Antibody Fv design against a Desmospora iron-sulfur cluster assembly protein

Target sequence: MEVIIEPNTHQRLMECRPTTDAALRLAALHEGCGCGATLLYEMNWDLPQPDDLRQEVGSITVVVDRESALYFDSTLQVEHLPDANGFSLKSANQIYLSNTAL

Starting Fv: VH: EVKLVESGGGLVKPGGSLKLSCAASGFTISSYAMSWVRQTADKRLEWVASIYRSGNIYYSGSVKGRFTISRDIARNILYLQMSSLRSEDTAMYYCARISYSGRYLQHWGQGTLVTVSS VL: DVVVTQTPLSLPVSLGDQASISCRSSEVVPDIKGLYFLEWYLQKPGQSPKLLIYKASFRAPGVPDRFSGSGSGTDFTLKISRVEAEDLGVYYCFDDREGNPKFGGGTKLEIK

The site on the target comprised a helical stretch (R66 to Y71) with the adjoining D65, a strand surface around L29 and E42, and a glycine-rich loop from H30 to L39. Nearby lay D46 and the loop carrying Q49, P50 and D51.

Binder residues are prefixed H: (heavy chain) or L: (light chain), and target residues have no prefix. Numbering is sequential along each chain, not by an antibody scheme. All structures and effects on binding were computed, so they are plausible estimates rather than measurements. Each round altered the parent, meaning the best design up to that point.

Round 1. H:S101L and H:G102T enlarged neighbouring CDR-H3 residues. The serine had hydrogen-bonded to D65 and S68, while the glycine had grazed H30 and E67. Applied to the parent, the pair was predicted to strongly disfavor binding. No reliable complex emerged, perhaps because the loop lay too close to the target to accept extra bulk, and leucine could not replace the hydroxyl's bonds.

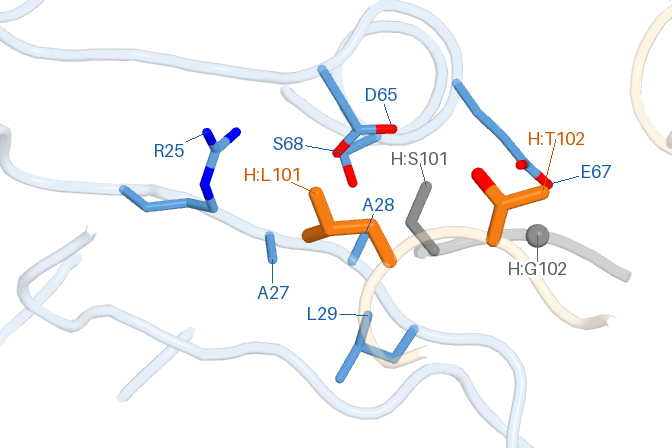
H:S101L and H:G102T near L29, D65, E67 and S68, with old side chains gray, new ones orange and target residues blue. Only one of the repeated predictions is pictured each time, with dashes for its possible hydrogen bonds; the text goes by what most predictions agree on, which may be fewer bonds.

Round 2. H:R53T, H:R103E, L:P30F and L:I32Q came together. H:R53 had formed a salt bridge with E42, H:R103 had rested against H30, L:P30 had lacked a steady partner, and L:I32 had nestled against G36 to L39 and Y71. Following these changes, the Fv was expected to bind less tightly. Its placement was uncertain. Losing positive charge beside an acidic site and making a nonpolar contact polar could both have hurt.

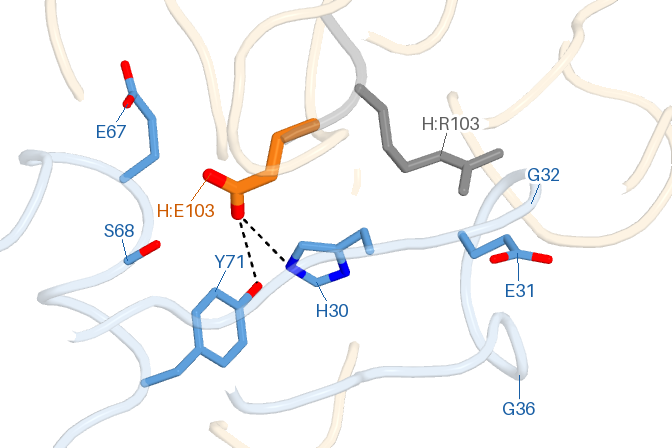
H:R103E with H30, E31 and E67.

Round 3. H:Y52S, H:Y104S and L:F58L removed rings that had touched G32, E67 and L70, respectively, and L:K33P replaced a lysine hydrogen-bonded to Q94. The binder bearing them was predicted to stick far worse than the parent. It could not be placed with confidence. Stripping several aromatic contacts while constraining CDR-L1 with proline may have been too much at once.

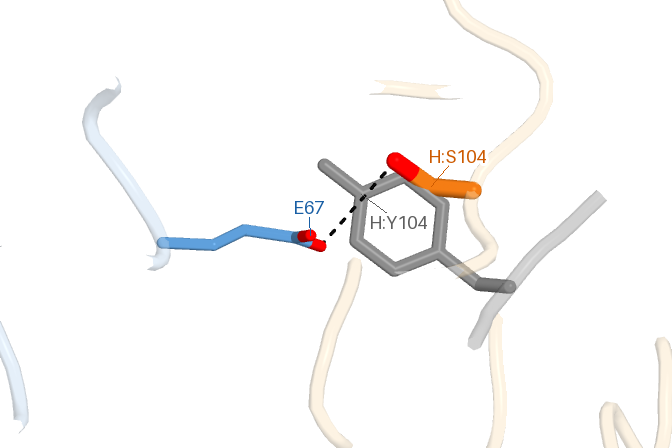
H:Y104S beside E67.

Round 4. H:S101N altered the serine bonded to D65 and S68, and L:L35R replaced a leucine lying against L70 and Y71. With both made, modelled recognition of the target deteriorated sharply. No dependable binding geometry was found. Arginine probably suited the hydrophobic helix patch poorly, and asparagine, though polar, may have been too large for the serine's place.

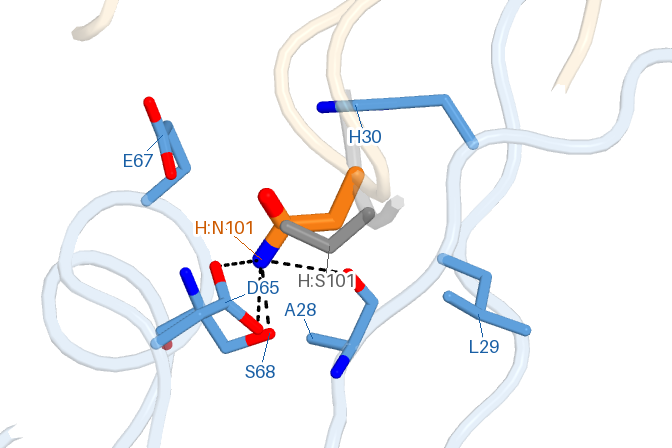
H:S101N with L29, D65 and S68.

Round 5. L:Y54R changed a framework tyrosine that had skimmed R66, E67 and L70, and L:G99I changed a CDR-L3 glycine with no lasting contact. Introduced into the parent, they were a predicted setback for binding. The arginine formed a salt bridge with E67 and the isoleucine met G34, but H:S99 lost its hydrogen bond to E67 and L:P61 left D51. The new charge may have displaced an existing partner of E67 instead of reinforcing it.

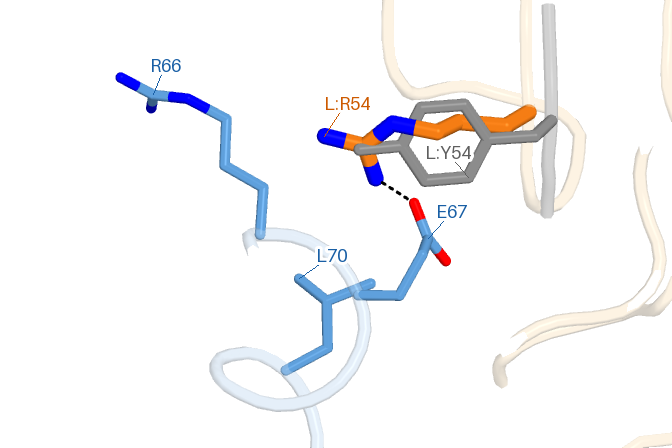
L:Y54R with R66, E67 and L70.

Round 6. H:Y58W enlarged a CDR-H2 ring that had covered G32 and C33 and hydrogen-bonded to the C33 backbone, while L:F37I removed a ring adjoining H30. Against the parent, computed binding was weaker. Neither new side chain held a steady contact, suggesting that shape mattered beyond hydrophobicity along this loop. Y71 also exchanged L:I32 for L:D31 and L:K33 as partners.

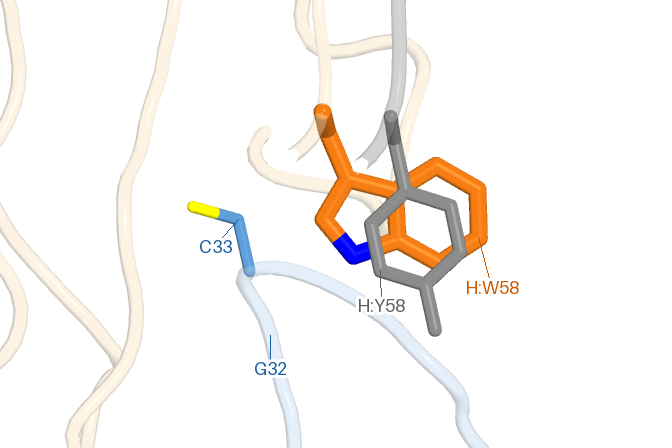
H:Y58W beside G32 and C33.

Round 7. H:S101W and H:G102H put rings in place of the serine bonded to D65 and S68 and the glycine brushing H30 and E67. Applied to the parent, they heavily disfavored binding in the prediction. No trustworthy arrangement resulted, and as in round 1, crowding at the CDR-H3 tip was a likely cause.

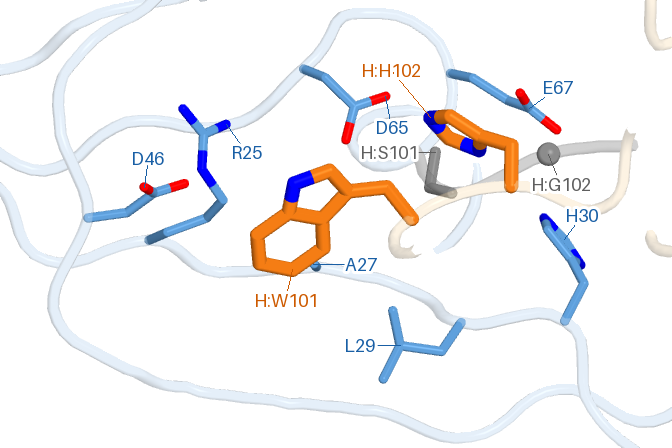
H:S101W and H:G102H with L29, H30, D65 and E67.

Round 8. H:S101G removed the side chain that had bonded to D65 and S68, and L:I32L reshaped the one lying against G36 to L39 and Y71. Following these changes, the Fv was expected to bind about as tightly as the parent, which was retained. The glycine bonded to D65 through its backbone, and the leucine kept only A37. New hydrogen bonds joined H:R97 to Q49, H:R103 to the H30 backbone and L:D31 to Y71, possibly offsetting the losses. Small size at H:101 appeared to matter more than the hydroxyl.

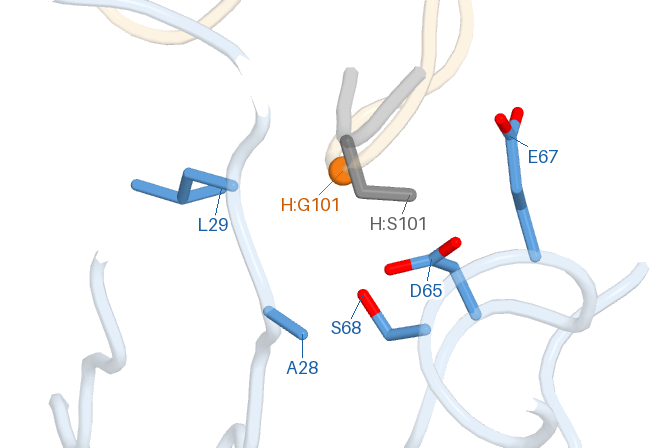
H:S101G with L29, D65 and S68.

Round 9. The changes were H:Y58A, H:S99T, L:L35T and L:Y54F. H:Y58 had engaged G32 and C33, H:S99 had hydrogen-bonded to E67, L:L35 had covered L70 and Y71, and L:Y54 had only brushed the helix. The binder bearing them was predicted to stick much worse than the parent. Its position was unresolved, so no single cause stood out, although shrinking H:Y58 and L:L35 plausibly weakened packing on both loop and helix.

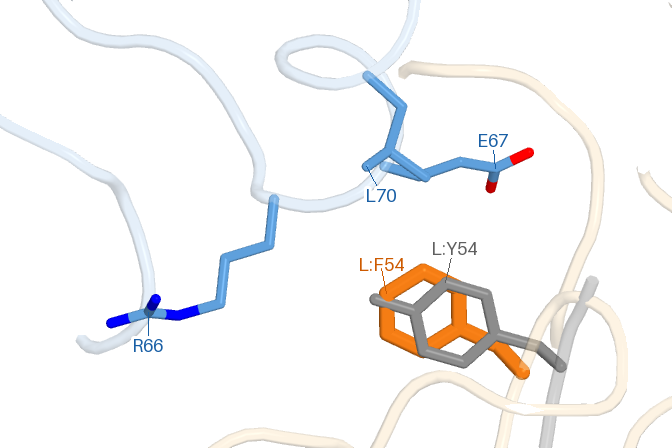
L:Y54F with R66, E67 and L70.

Round 10. H:R53Y replaced the salt-bridge partner of E42, and H:Y58M replaced the ring on G32 and C33. Once both were made, computed recognition deteriorated greatly. There was no convincing complex to inspect. CDR-H2 may have fitted poorly with a rigid ring in place of its flexible cation and a flexible chain in place of its flat ring.

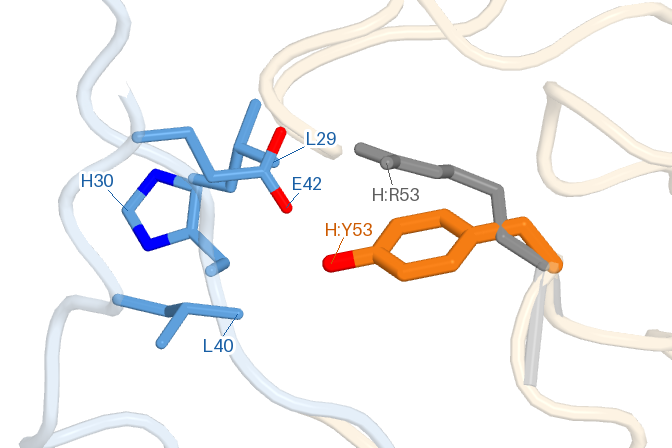
H:R53Y, laid onto the parent's pose, with L29, H30 and E42.

Round 11. H:Y58F took the hydroxyl from the tyrosine that had touched G32 and C33 and bonded to the C33 backbone, while L:F58Y added one to the ring on L70. Introduced together, they were a predicted improvement for binding and were carried forward. H:F58 lay against G32 and G34, L:Y58 stayed on L70, and L:F37 gained A37. However, H:R53 lost its salt bridge with E42 and L:P61 left D51, so the contacts did not clearly explain the gain.

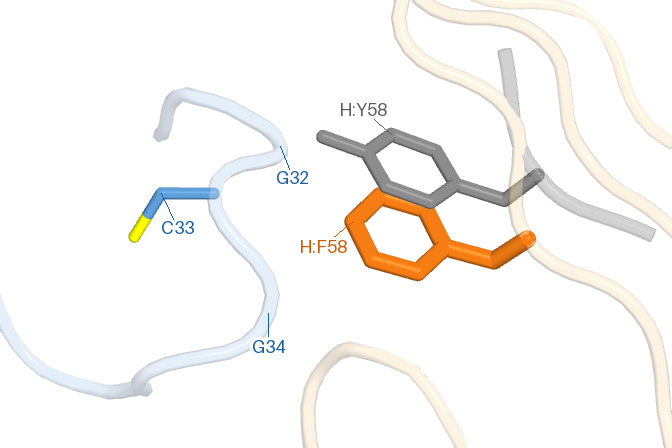
H:Y58F with G32, C33 and G34.

Round 12. H:S31K changed a CDR-H1 serine without a steady partner, and H:Y104T shortened a residue leaning on E67. Compared with the parent, modelled binding was stronger, and this variant became the parent. The lysine made a salt bridge with D46, and the threonine hydrogen-bonded to E67 while remaining against it. E42 regained its salt bridge with H:R53 and accepted a hydrogen bond from H:Y100. Better pairing with the target's carboxylates was the likely benefit, though neither change was tested alone.

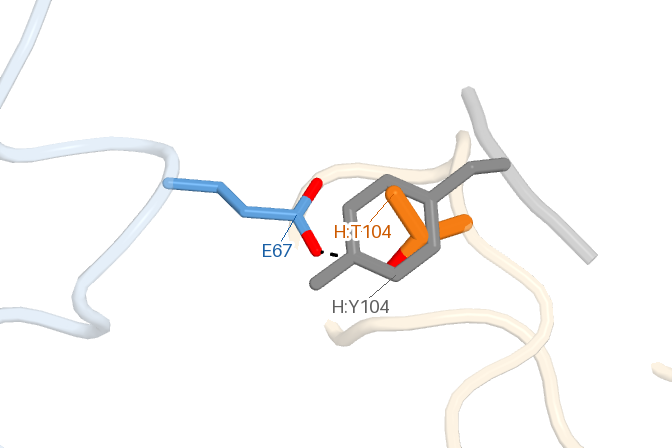
H:Y104T beside E67.

Round 13. H:Y52S removed a ring from G32, and H:R53K swapped the arginine paired with E42 for lysine. Applied to the parent, the changes were predicted to disfavor binding and were dropped. The serine had no persistent contact, and the lysine merely grazed L29. Keeping the charge did not keep the salt bridge, perhaps because lysine had less reach or the neighbouring ring had positioned the loop.

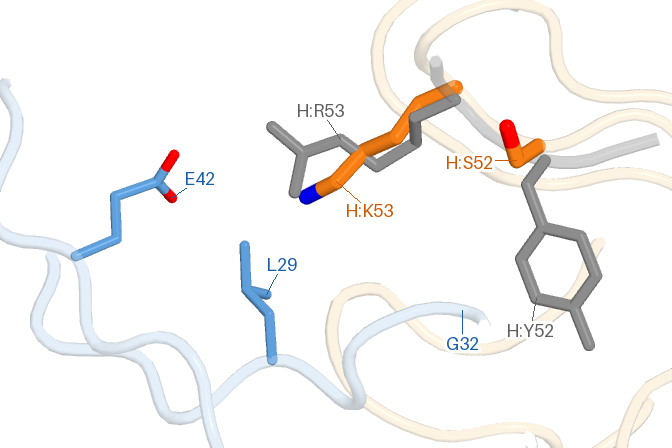
H:R53K and H:Y52S with L29, G32 and E42.

Round 14. H:R53K, H:N56Y, H:T104H and L:E98Q were combined. H:R53 had paired with E42 and H:T104 with E67. H:N56 had hydrogen-bonded to the backbone of G32, and L:E98 to that of C33 and G34. Following these changes, the Fv was expected to bind far less tightly. No well-defined complex was obtained, possibly because polar contacts to strand, helix and loop were disturbed together.

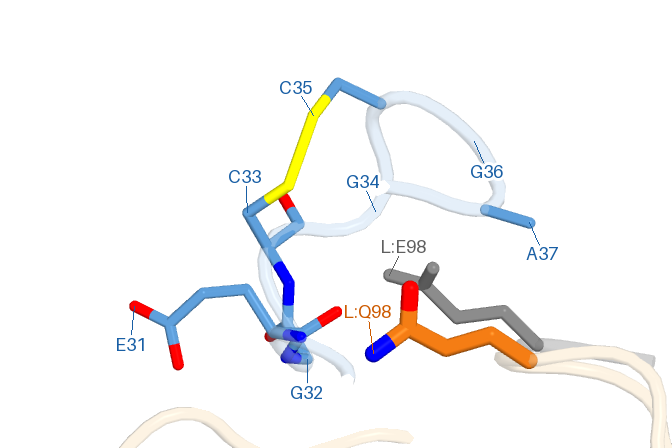
L:E98Q, laid onto the parent's pose, beside the loop from E31 to A37.

Round 15. H:N56Y and L:E98Q were made on their own, again replacing residues that had held the backbone of G32 to G34. The binder bearing this pair was predicted to stick far worse than the parent. Its placement was again uncertain, and the pair sufficed for a large loss without the other changes of round 14. A glycine-rich loop offers mostly backbone, whose NH groups suit a carboxylate. Glutamine may have held them less well, or tyrosine may have crowded the loop.

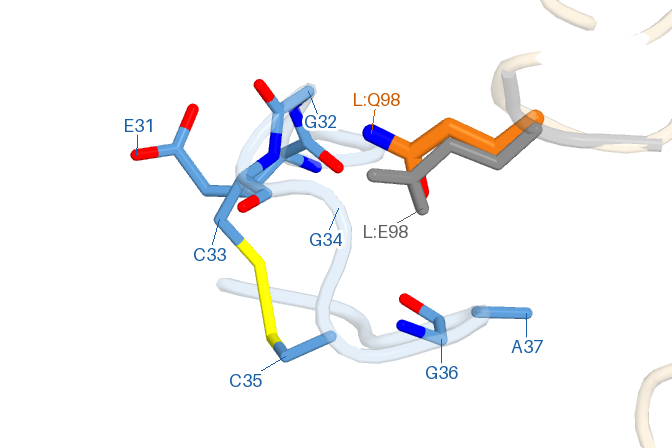
L:E98Q, superimposed on the parent's pose, with G32, C33 and G34.

Round 16. H:I29F, H:A33G and H:R97H changed residues with no stable target contact, while H:F58Y restored tyrosine at the position touching G32 and G34. With these made, predicted recognition improved, and all were carried forward. H:F29 and H:G33 remained off the target, while H:Y58 only skimmed C33 and H:H97 only skimmed D51. Elsewhere, H:V2 and H:F27 closed on P50 and the H:T28 backbone bonded to Q49, though some packing on E67 and Y71 was lost. The gain may have been indirect, through a resettling of CDR-H1.

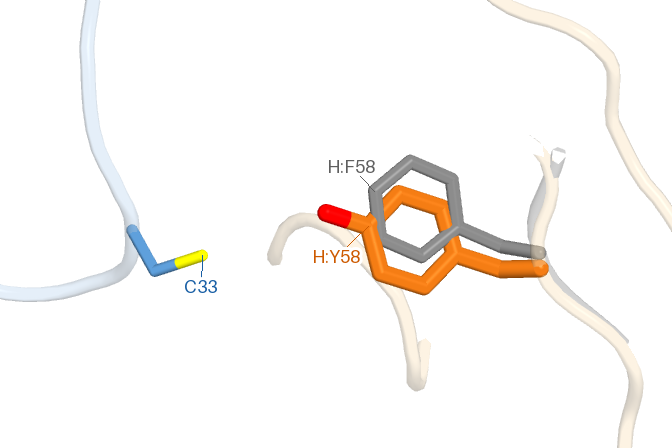
H:F58Y beside C33, with the old binder laid onto the new pose.

Round 17. H:Y32F removed the hydroxyl from a ring resting on Q49, and H:I98L altered a residue lacking regular contact. Introduced into the parent, they were a computed improvement for binding and were kept. H:F32 stayed on Q49, and H:L98 still had no steady partner. H:Q106 now touched and hydrogen-bonded to D51, and H:R53 leaned on L29, while H:Y100 lost its bond to E42. Subtle repacking within the heavy chain may have brought neighbouring residues into better positions.

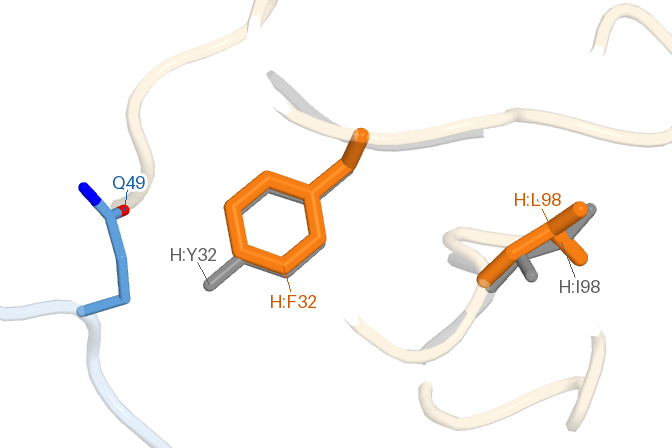
H:Y32F and H:I98L with Q49.

Round 18. The changes were H:T28I, H:R53Y, H:S99Y and L:I32F. H:T28 had hydrogen-bonded to Q49, H:R53 had touched L29 and bonded through its backbone to E31, H:S99 had bonded to E67, and L:I32 had sat among H30, A37, L39 and Y71. Against the parent, predicted binding was much weaker. No credible complex emerged. Rings at closely fitted positions may have caused clashes, compounded by the loss of small hydrogen-bonding side chains.

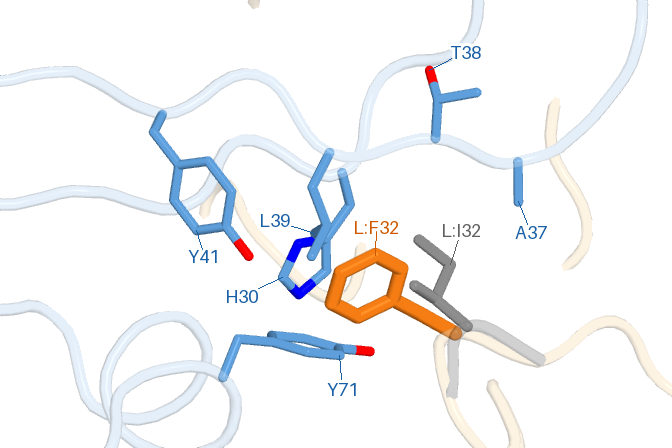
L:I32F, laid onto the parent's pose, with H30, A37, L39 and Y71.

The best design overall came from round 17 and was predicted to bind far better than the start, with a confidently modelled interface. It carried H:I29F, H:S31K, H:Y32F, H:A33G, H:R97H, H:I98L, H:Y104T and L:F58Y, with H:58 back at its original tyrosine.

Final Fv: VH: EVKLVESGGGLVKPGGSLKLSCAASGFTFSKFGMSWVRQTADKRLEWVASIYRSGNIYYSGSVKGRFTISRDIARNILYLQMSSLRSEDTAMYYCAHLSYSGRTLQHWGQGTLVTVSS VL: DVVVTQTPLSLPVSLGDQASISCRSSEVVPDIKGLYFLEWYLQKPGQSPKLLIYKASYRAPGVPDRFSGSGSGTDFTLKISRVEAEDLGVYYCFDDREGNPKFGGGTKLEIK

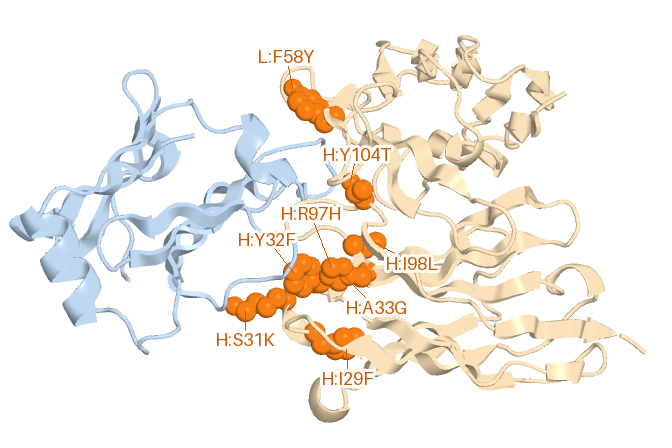
The whole final complex, with the target pale blue, the binder pale orange and side chains that differ from the start as orange spheres.

Because changes always came in groups, preferences at single positions remained inferences. The predictions favored small polar CDR-H3 residues against the acidic start of the helix: H:S99 and H:T104 for E67, and H:S101 for D65 and S68, with H:Y100 lying across R25 and L29. Around L70 and Y71 they favored nonpolar packing from L:I32, L:L35 and a ring at L:58, supported by L:F37 and L:K55 at H30.

The better-predicted designs also extended toward D46 to D51. H:K31 supplied a positive charge for D46, H:T28 and H:F32 met Q49, H:V2 and H:F27 covered P50, and H:Q106 and H:H107 hydrogen-bonded to D51. Keeping H:Y52, H:R53, H:N56, L:E98 and phenylalanine or tyrosine at H:58 was favored too, although of these only H:R53 held steady contacts in the final model.

The combinations to avoid, by these predictions, were those that enlarged H:S99, H:S101 or H:G102, put polar or charged residues at L:32 or L:35, stripped several interface rings at once, or replaced the polar partners of the glycine-rich loop's backbone.